Designing an antibody against an ABM domain-containing protein

The binder covers a mostly helical surface of an ABM domain-containing protein from Thermodesulfobacteriota, where charged side chains surround a patch of leucine, methionine and proline. All structures and changes in binding described here come from computation, and none has been confirmed by measurement.

Target sequence: MLILIAKFRTKPERRKQMMEMSRGMLEPSRGEEGCIVYEFLRDPFDPDSFTFYEKWRSRKDLDLHFEMPHFKEFEKTFPDMIDGPESVVAYEVSGESVIA

Starting antibody Fv: VH: DVQLQESGPSLVKPSQTLSLTCSVTGDTRLVRGVSWIRKFPGNRLEYMGYVLDSGSTYYNPSLKSRISITRDTSKNQYYLDLNSVTTEDTATYYCANLMLDYWGQGTLVTVSA VL: DIVLTQSPATLSVTPGNSVSLSCRASQSVKNFLHWYQQKSHESPRLLIKYAKTLDSGIPSRFSGSGSGTDFTLSINSVETEDFGMYFCQQFKSEPFTFGGGTKLEIK

Predicted starting complex, target first:
Amino acid sequence: MLILIAKFRTKPERRKQMMEMSRGMLEPSRGEEGCIVYEFLRDPFDPDSFTFYEKWRSRKDLDLHFEMPHFKEFEKTFPDMIDGPESVVAYEVSGESVIA
Amino acid sequence: DVQLQESGPSLVKPSQTLSLTCSVTGDTRLVRGVSWIRKFPGNRLEYMGYVLDSGSTYYNPSLKSRISITRDTSKNQYYLDLNSVTTEDTATYYCANLMLDYWGQGTLVTVSA
Amino acid sequence: DIVLTQSPATLSVTPGNSVSLSCRASQSVKNFLHWYQQKSHESPRLLIKYAKTLDSGIPSRFSGSGSGTDFTLSINSVETEDFGMYFCQQFKSEPFTFGGGTKLEIK
Repeated sequence: MLILIAKFRTKPERRKQMMEMSRGMLEPSRGEEGCIVYEFLRDPFDPDSFTFYEKWRSRKDLDLHFEMPHFKEFEKTFPDMIDGPESVVAYEVSGESVIA
Repeated sequence: DVQLQESGPSLVKPSQTLSLTCSVTGDTRLVRGVSWIRKFPGNRLEYMGYVLDSGSTYYNPSLKSRISITRDTSKNQYYLDLNSVTTEDTATYYCANLMLDYWGQGTLVTVSA
Repeated sequence: DIVLTQSPATLSVTPGNSVSLSCRASQSVKNFLHWYQQKSHESPRLLIKYAKTLDSGIPSRFSGSGSGTDFTLSINSVETEDFGMYFCQQFKSEPFTFGGGTKLEIK
């Protein structure tokens, strides 16, 4: 099981487009067989700071996600809309338990 | 734009290994893994498997003991090996990107004594 | 394996008329279904992505509909270059599978 955290800042003038495109990623990504969680999050105190929080069944399933047509379509314009580098970190987890 | 092209022998004898190469040219960033598909006489298509640039593979269970798909990242080349072929492996073989947006032109492989 | 059943197997049509081709999945593929055209001696050509979205450069006379298990490719006013094989393909679950195809031929 794998947790992916992708963080980036948008150019202010592209914020609306980024939110619309990122919203469009949710349903297709959640429909993928290996997707456990797929969330698009915004910092309430920085309107241009965004996070994708994702959970994948395996590294192979994440690699497959990057080749999906919905991801490739997103990838075409995403670099032009960000301000500075994206941070993408994968955490390989051995397990989880519900605390609350 | 990107181009994929299959190359290899057009005639293979039964019990031998069928070996094909997929060469990717043009905007190679559009292809981060390759799928192999074959079309039998009678127009039936079969998805054979893939290799990702990460090295992850998937093989159709119908072929799992006979198939190997590999890559050479430095050459933008991807390879299909199908062992112990029979006349039932006669087909047109295609390489494509993982989700089948871009296809090679296909190569007919005949398995015959 | 998800089985895709295409019907009819062959469809004879006079150019200018409209047709619909059916693809039925053995279990839900949601909208993870593509449509391809393959003419004689050519590679498959992607027509419709995600059941409904035309690929770039595909004429607007082609359209797709459906979700889940029942899908339709429609060709409004068939032209002579449209004759050939049509395949549906699911990419929801491995192994990815194709339908048996529908041959569109001149009446």

Numbering runs sequentially along each chain rather than following an antibody scheme. Binder residues are marked heavy or light, and unmarked residues belong to the target. Each variant is built on and compared with the baseline, the best design so far.

1. Can light p.Lys30Tyr + p.Ser93Gly be regarded as beneficial for engaging the target? No, the pair is predicted to be detrimental. In CDR-L1, light Lys30 only grazes Arg30 and Gly31, whereas tyrosine rests against Gly31. In CDR-L3, glycine gives up the hydrogen bond from light Ser93 to Glu33. That loss may outweigh the added packing, though neither replacement is tested alone.

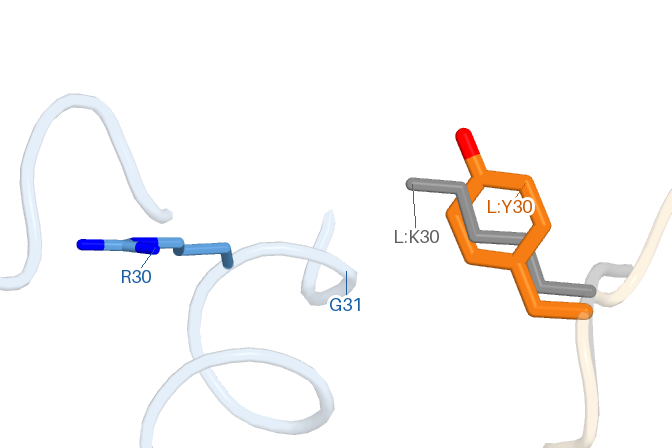
Light p.Lys30Tyr beside Arg30 and Gly31, with the old side chain gray, the new one orange and target residues blue. Throughout, dashed lines are the polar contacts of just the one model drawn; some don't hold up in repeat predictions, and the text doesn't count them.

2. Would heavy p.Arg32Asn be a gain or a loss for binding? Neither, according to the prediction. Heavy Arg32 in CDR-H1 forms salt bridges with Glu67 and Glu75 and a hydrogen bond to the Phe66 backbone. Asparagine loses these but still packs against Glu67 and hydrogen-bonds to it, so a neutral polar contact apparently suffices.

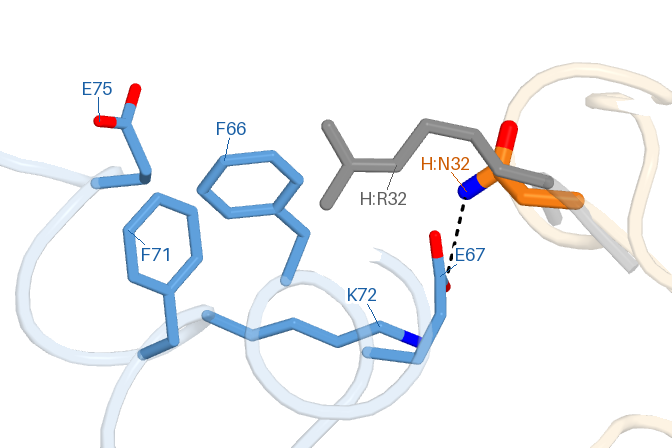
Heavy p.Arg32Asn with Phe66, Glu67, Phe71, Lys72 and Glu75.

3. Would ordering light p.Glu94Gly give me a better binder than I have now? No, a far worse one is predicted. Light Glu94 in CDR-L3 forms a salt bridge with Lys60, and with glycine the complex cannot be modelled reliably. Both the missing charge and a more flexible loop could contribute.

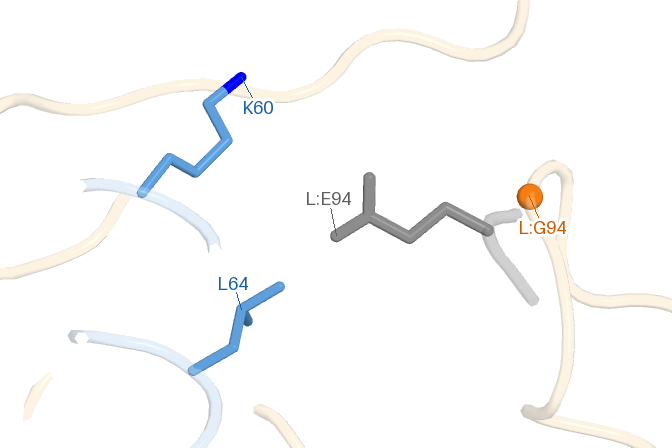
Light p.Glu94Gly with Lys60 and Leu64.

4. Can heavy p.Gly33Ser be considered helpful for binding? Yes, it is predicted to help. The CDR-H1 glycine has no stable contact, while serine hydrogen-bonds to Glu67. Heavy Tyr50 also gains a hydrogen bond to Lys60, and heavy Leu52 reaches Leu64. These gains seem to outweigh heavy Arg32 letting go of Phe66 and Glu67, and heavy Asp53 nearing the like-charged Glu67. This variant becomes the baseline.

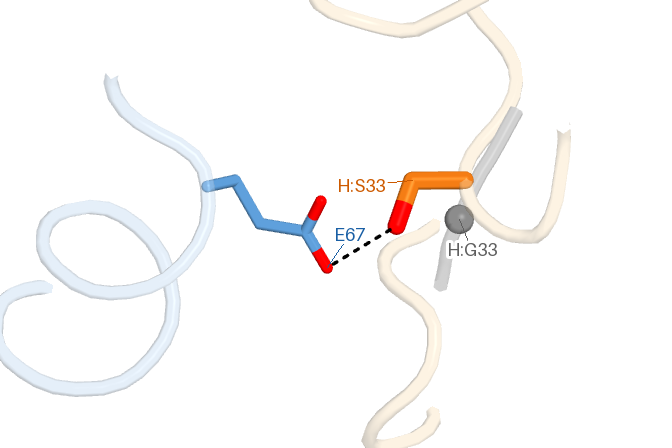
Heavy p.Gly33Ser with Glu67.

5. Would heavy p.Tyr50Met + light p.Phe32Tyr be a gain or a loss? A large predicted loss. In the baseline, heavy Tyr50 in CDR-H2 hydrogen-bonds to Lys60 and packs against Lys60 and Leu64, while light Phe32 in CDR-L1 lies on Gly31 and Glu32. The variant yields no dependable model of the complex. Methionine lacks the ring and hydroxyl of heavy Tyr50, but either replacement could be responsible.

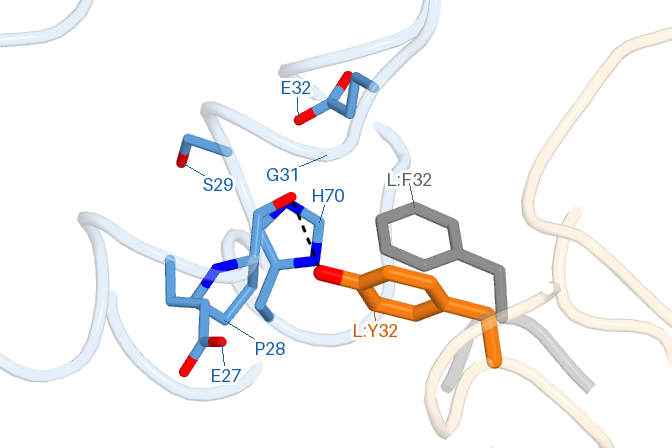
Light p.Phe32Tyr with Glu27, Pro28, Ser29, Gly31, Glu32 and His70.

6. Would ordering heavy p.Tyr50Ile get me a better binder? No, it is expected to be much worse. Isoleucine keeps no lasting hold on Lys60 or Leu64. Heavy Ser56 also leaves Lys60, and heavy Met99 leaves Met68. Hydrophobicity alone seems a poor substitute for tyrosine's reach and hydrogen bonding.

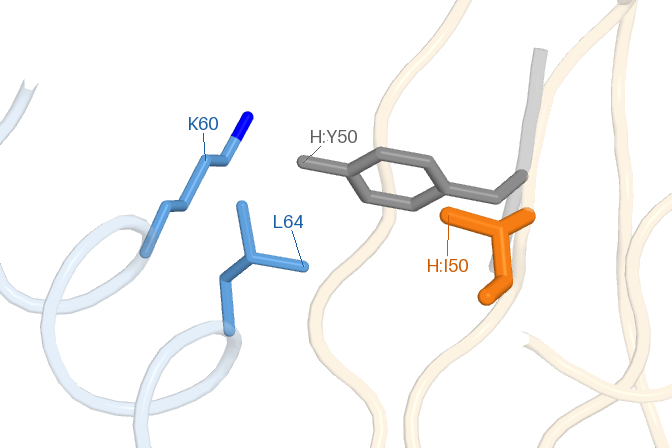
Heavy p.Tyr50Ile with Lys60 and Leu64.

7. Can heavy p.Tyr50Asp + p.Ser56Ile be regarded as beneficial? No, the modelled effect is detrimental. Aspartate forms a salt bridge with Lys60 but lacks the tyrosine's packing, and heavy Leu52 also slips off Leu64. Further along CDR-H2, isoleucine packs against Arg59 and Lys60 but forfeits the serine's hydrogen bond to Asp63. The new charge pair apparently cannot offset these combined losses.

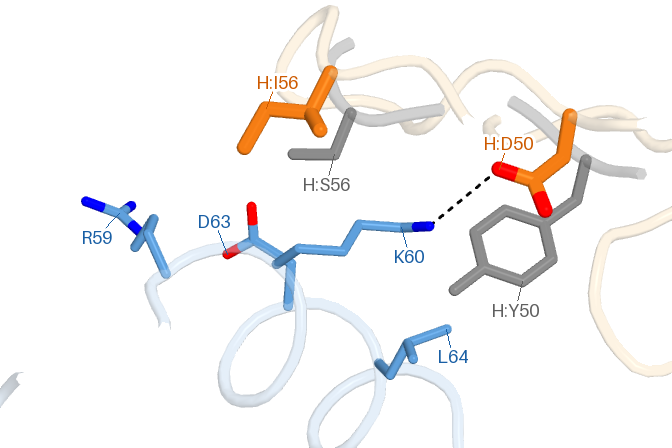
Heavy p.Tyr50Asp + p.Ser56Ile with Arg59, Lys60, Asp63 and Leu64.

8. Would light p.Glu94Leu be a gain or a loss for binding? A large loss is predicted. Leucine cannot form the salt bridge with Lys60 and merely brushes Glu33 and Leu64. The hydrogen bonds from heavy Tyr50 to Lys60 and from heavy Ser56 to Asp63 also disappear, although the heavy Thr57 backbone picks up Lys60. The glutamate may help organize its neighbours here.

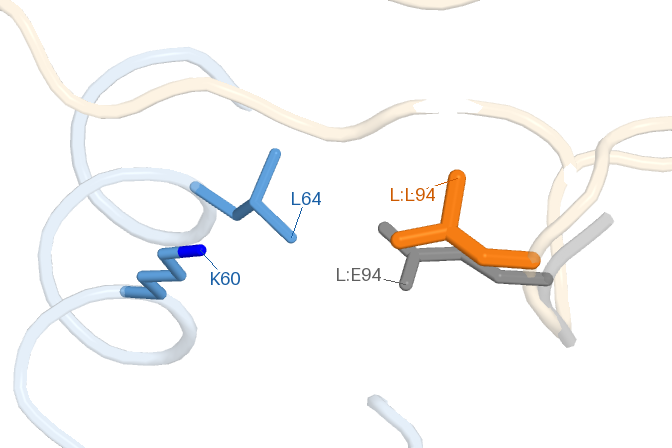
Light p.Glu94Leu with Lys60 and Leu64.

9. Would ordering heavy p.Ser33Ala + light p.Ser93Asn give me a better binder? No, a roughly equivalent one is predicted. Both serines trade a hydrogen bond for packing, alanine against Glu67 and asparagine against Glu33. The hydroxyl of heavy Ser33 therefore seems dispensable in this combination, and a small side chain that touches Glu67 may be enough.

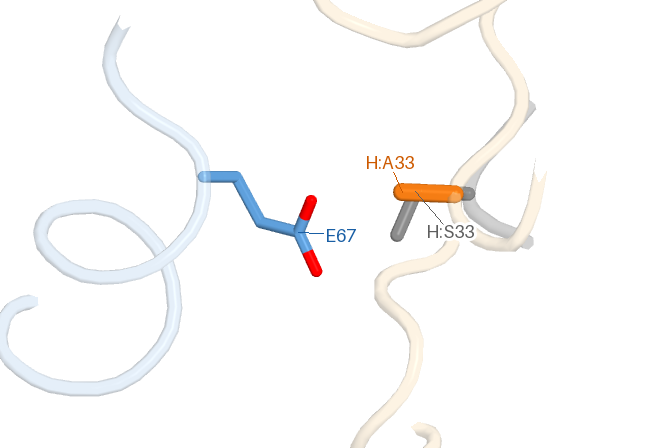
Heavy p.Ser33Ala with Glu67.

10. Can heavy p.Asp53Tyr + light p.Phe96Trp be considered beneficial? Yes, a benefit is predicted. Heavy Asp53 in CDR-H2 holds a negative charge near Glu67, whereas tyrosine packs against Asp63 and Glu67 and hydrogen-bonds to Asp63. In CDR-L3, tryptophan reaches Leu64, where phenylalanine has no stable contact. Heavy Arg32 regains its salt bridge with Glu67, though heavy Ser56 loses its bond to Asp63. Less repulsion and fuller packing may both help, and the pair joins the baseline.

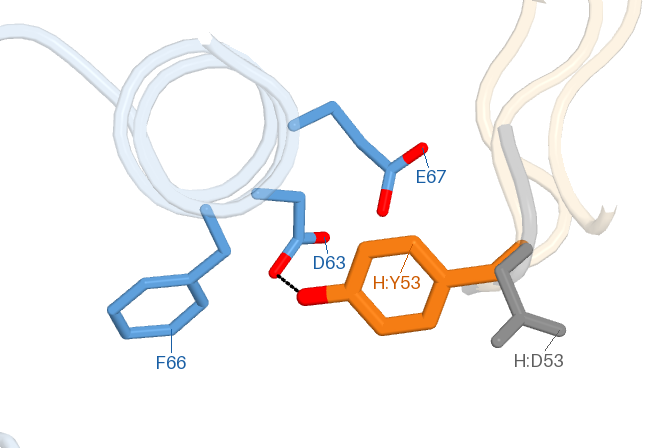
Heavy p.Asp53Tyr with Asp63, Phe66 and Glu67.

11. Would heavy p.Arg32Lys + light p.Phe91Gly be a gain or a loss? A loss, in the prediction. Lysine keeps the positive charge but not the arginine's hold on Glu67. Glycine removes the CDR-L3 ring that lies on Met68, and heavy Tyr53 loses its packing too. Since asparagine is tolerated at heavy position 32 in an earlier baseline, the missing ring is a plausible but unproven cause.

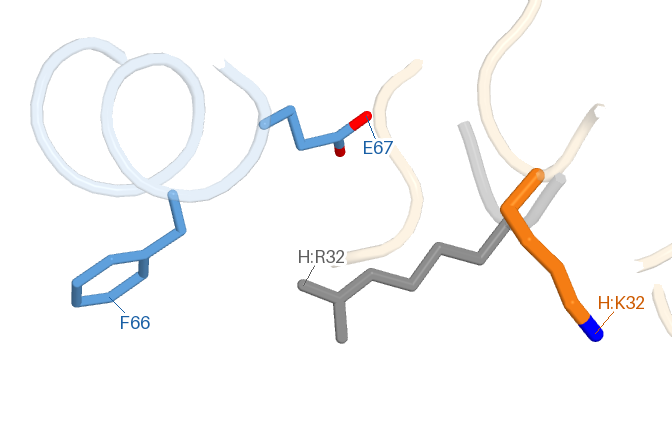
Heavy p.Arg32Lys with Phe66 and Glu67.

12. Would ordering heavy p.Tyr53Thr + p.Ser54Arg get me a better binder? No, it is expected to bind about as well. Threonine gives up the tyrosine's contact with Asp63 but hydrogen-bonds to Glu67 through side chain and backbone. Arginine packs against Asp63 without the serine's hydrogen bond or any new salt bridge. Heavy Ser56 regains its bond to Asp63 while heavy Arg32 loses its bridge to Glu67, so the exchanges appear to cancel.

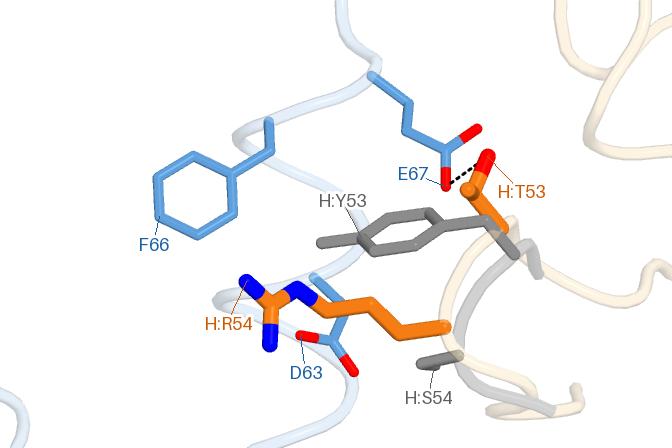
Heavy p.Tyr53Thr + p.Ser54Arg with Asp63, Phe66 and Glu67.

13. Can light p.Glu94Leu be regarded as beneficial on the present baseline? No, it is predicted to be detrimental. Light Glu94 now sits near the like-charged Glu33 as well as pairing with Lys60. Leucine removes that repulsion and keeps a backbone hydrogen bond to Glu33, but the salt bridge goes, as does the bond from heavy Tyr50 to Lys60. Those losses seem to matter more.

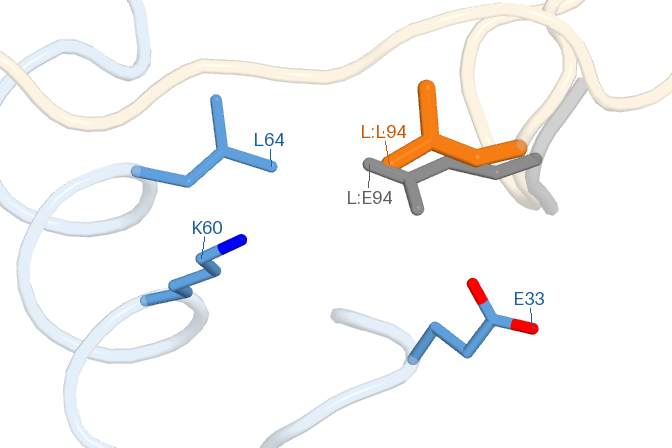
Light p.Glu94Leu with Glu33, Lys60 and Leu64.

14. Would heavy p.Ser33Tyr + light p.His34Lys be a gain or a loss? A large computed loss. Tyrosine packs against Glu67 without the serine's hydrogen bond, while heavy Tyr53 loses its packing and heavy Leu52 leaves Leu64. Neither residue at light position 34, in CDR-L1, makes stable target contact. The bulky ring may crowd CDR-H2, or the lysine may disturb the antibody internally.

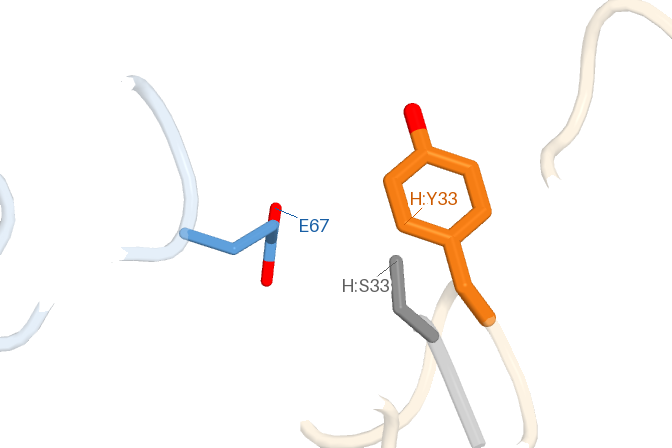
Heavy p.Ser33Tyr with Glu67.

15. Would ordering heavy p.Leu98Val + p.Asp101Glu give me a better binder? Yes, a better one is predicted. Both lie in CDR-H3. Valine keeps the leucine's packing against Glu67 but no longer reaches Leu64. Heavy Asp101 pairs with Lys72 in the starting design but has no stable contact in this baseline, and the longer glutamate restores that salt bridge. This could explain the gain, although neither replacement is isolated. Both are carried forward.

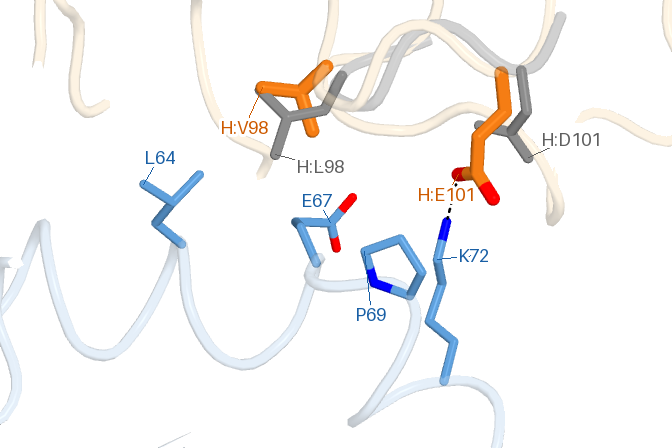
Heavy p.Leu98Val + p.Asp101Glu with Leu64, Glu67, Pro69 and Lys72.

16. Can heavy p.Ser56Asp + light p.Glu94Val be considered beneficial? No, the pair is predicted to make little difference. Valine drops both the salt bridge with Lys60 and the repulsion from Glu33. Aspartate packs against Lys60 as serine does, but sits near the like-charged Asp63. Heavy Tyr50 loses contacts, while the heavy Thr57 backbone bonds to Lys60. The aspartate might compensate electrostatically, but the contacts do not clearly explain why losing the glutamate is tolerated here.

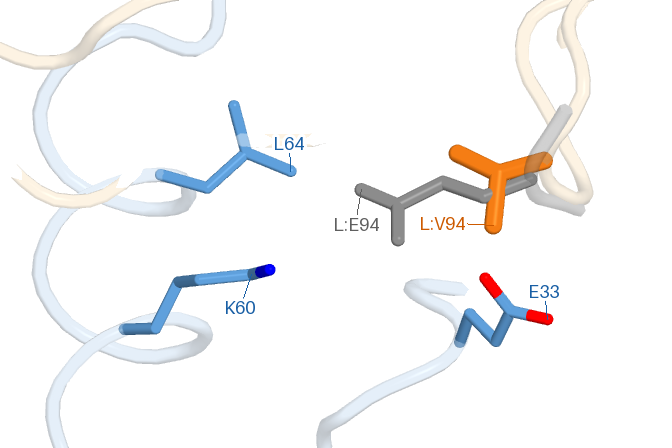
Light p.Glu94Val with Glu33, Lys60 and Leu64.

The best design overall is variant 15, which carries heavy p.Gly33Ser + p.Asp53Tyr + p.Leu98Val + p.Asp101Glu and light p.Phe96Trp. Its interface is modelled with confidence, and it is predicted to bind far better than the starting antibody.

Final sequence: VH: DVQLQESGPSLVKPSQTLSLTCSVTGDTRLVRSVSWIRKFPGNRLEYMGYVLYSGSTYYNPSLKSRISITRDTSKNQYYLDLNSVTTEDTATYYCANVMLEYWGQGTLVTVSA VL: DIVLTQSPATLSVTPGNSVSLSCRASQSVKNFLHWYQQKSHESPRLLIKYAKTLDSGIPSRFSGSGSGTDFTLSINSVETEDFGMYFCQQFKSEPWTFGGGTKLEIK

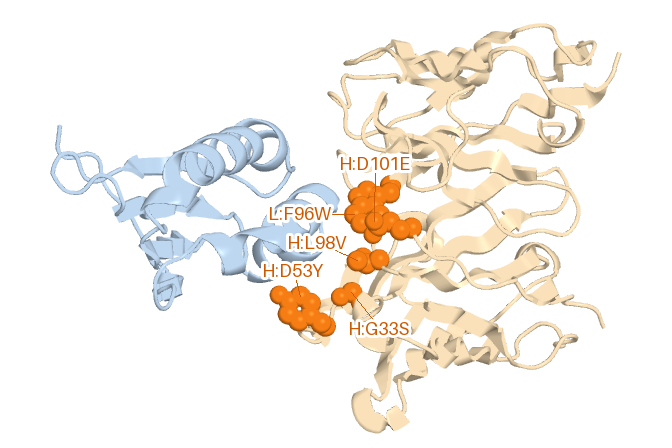
The final complex, with the target pale blue, the binder pale orange and side chains that differ from the start shown as orange spheres.

Against this target, the predictions favor heavy Tyr50 and light Glu94 around Lys60. Every variant replacing that tyrosine fares worse, as does every one replacing the glutamate alone. Beside Asp63 and Glu67, they favor a small serine or alanine at heavy position 33 and a neutral hydrogen-bonding residue at heavy position 53, while heavy position 32 need not be charged. Lys72 appears best met by a glutamate at heavy position 101.

The favored design also covers Leu64 with heavy Leu52 and light Trp96, Met68 with heavy Met99 and light Phe91, and Pro69 and His70 with light Tyr50, although these contacts are not tested individually. On weaker evidence from paired replacements, the predictions argue against bulk at heavy position 33, negative charge at heavy position 53, and glycine at light positions 91 and 93.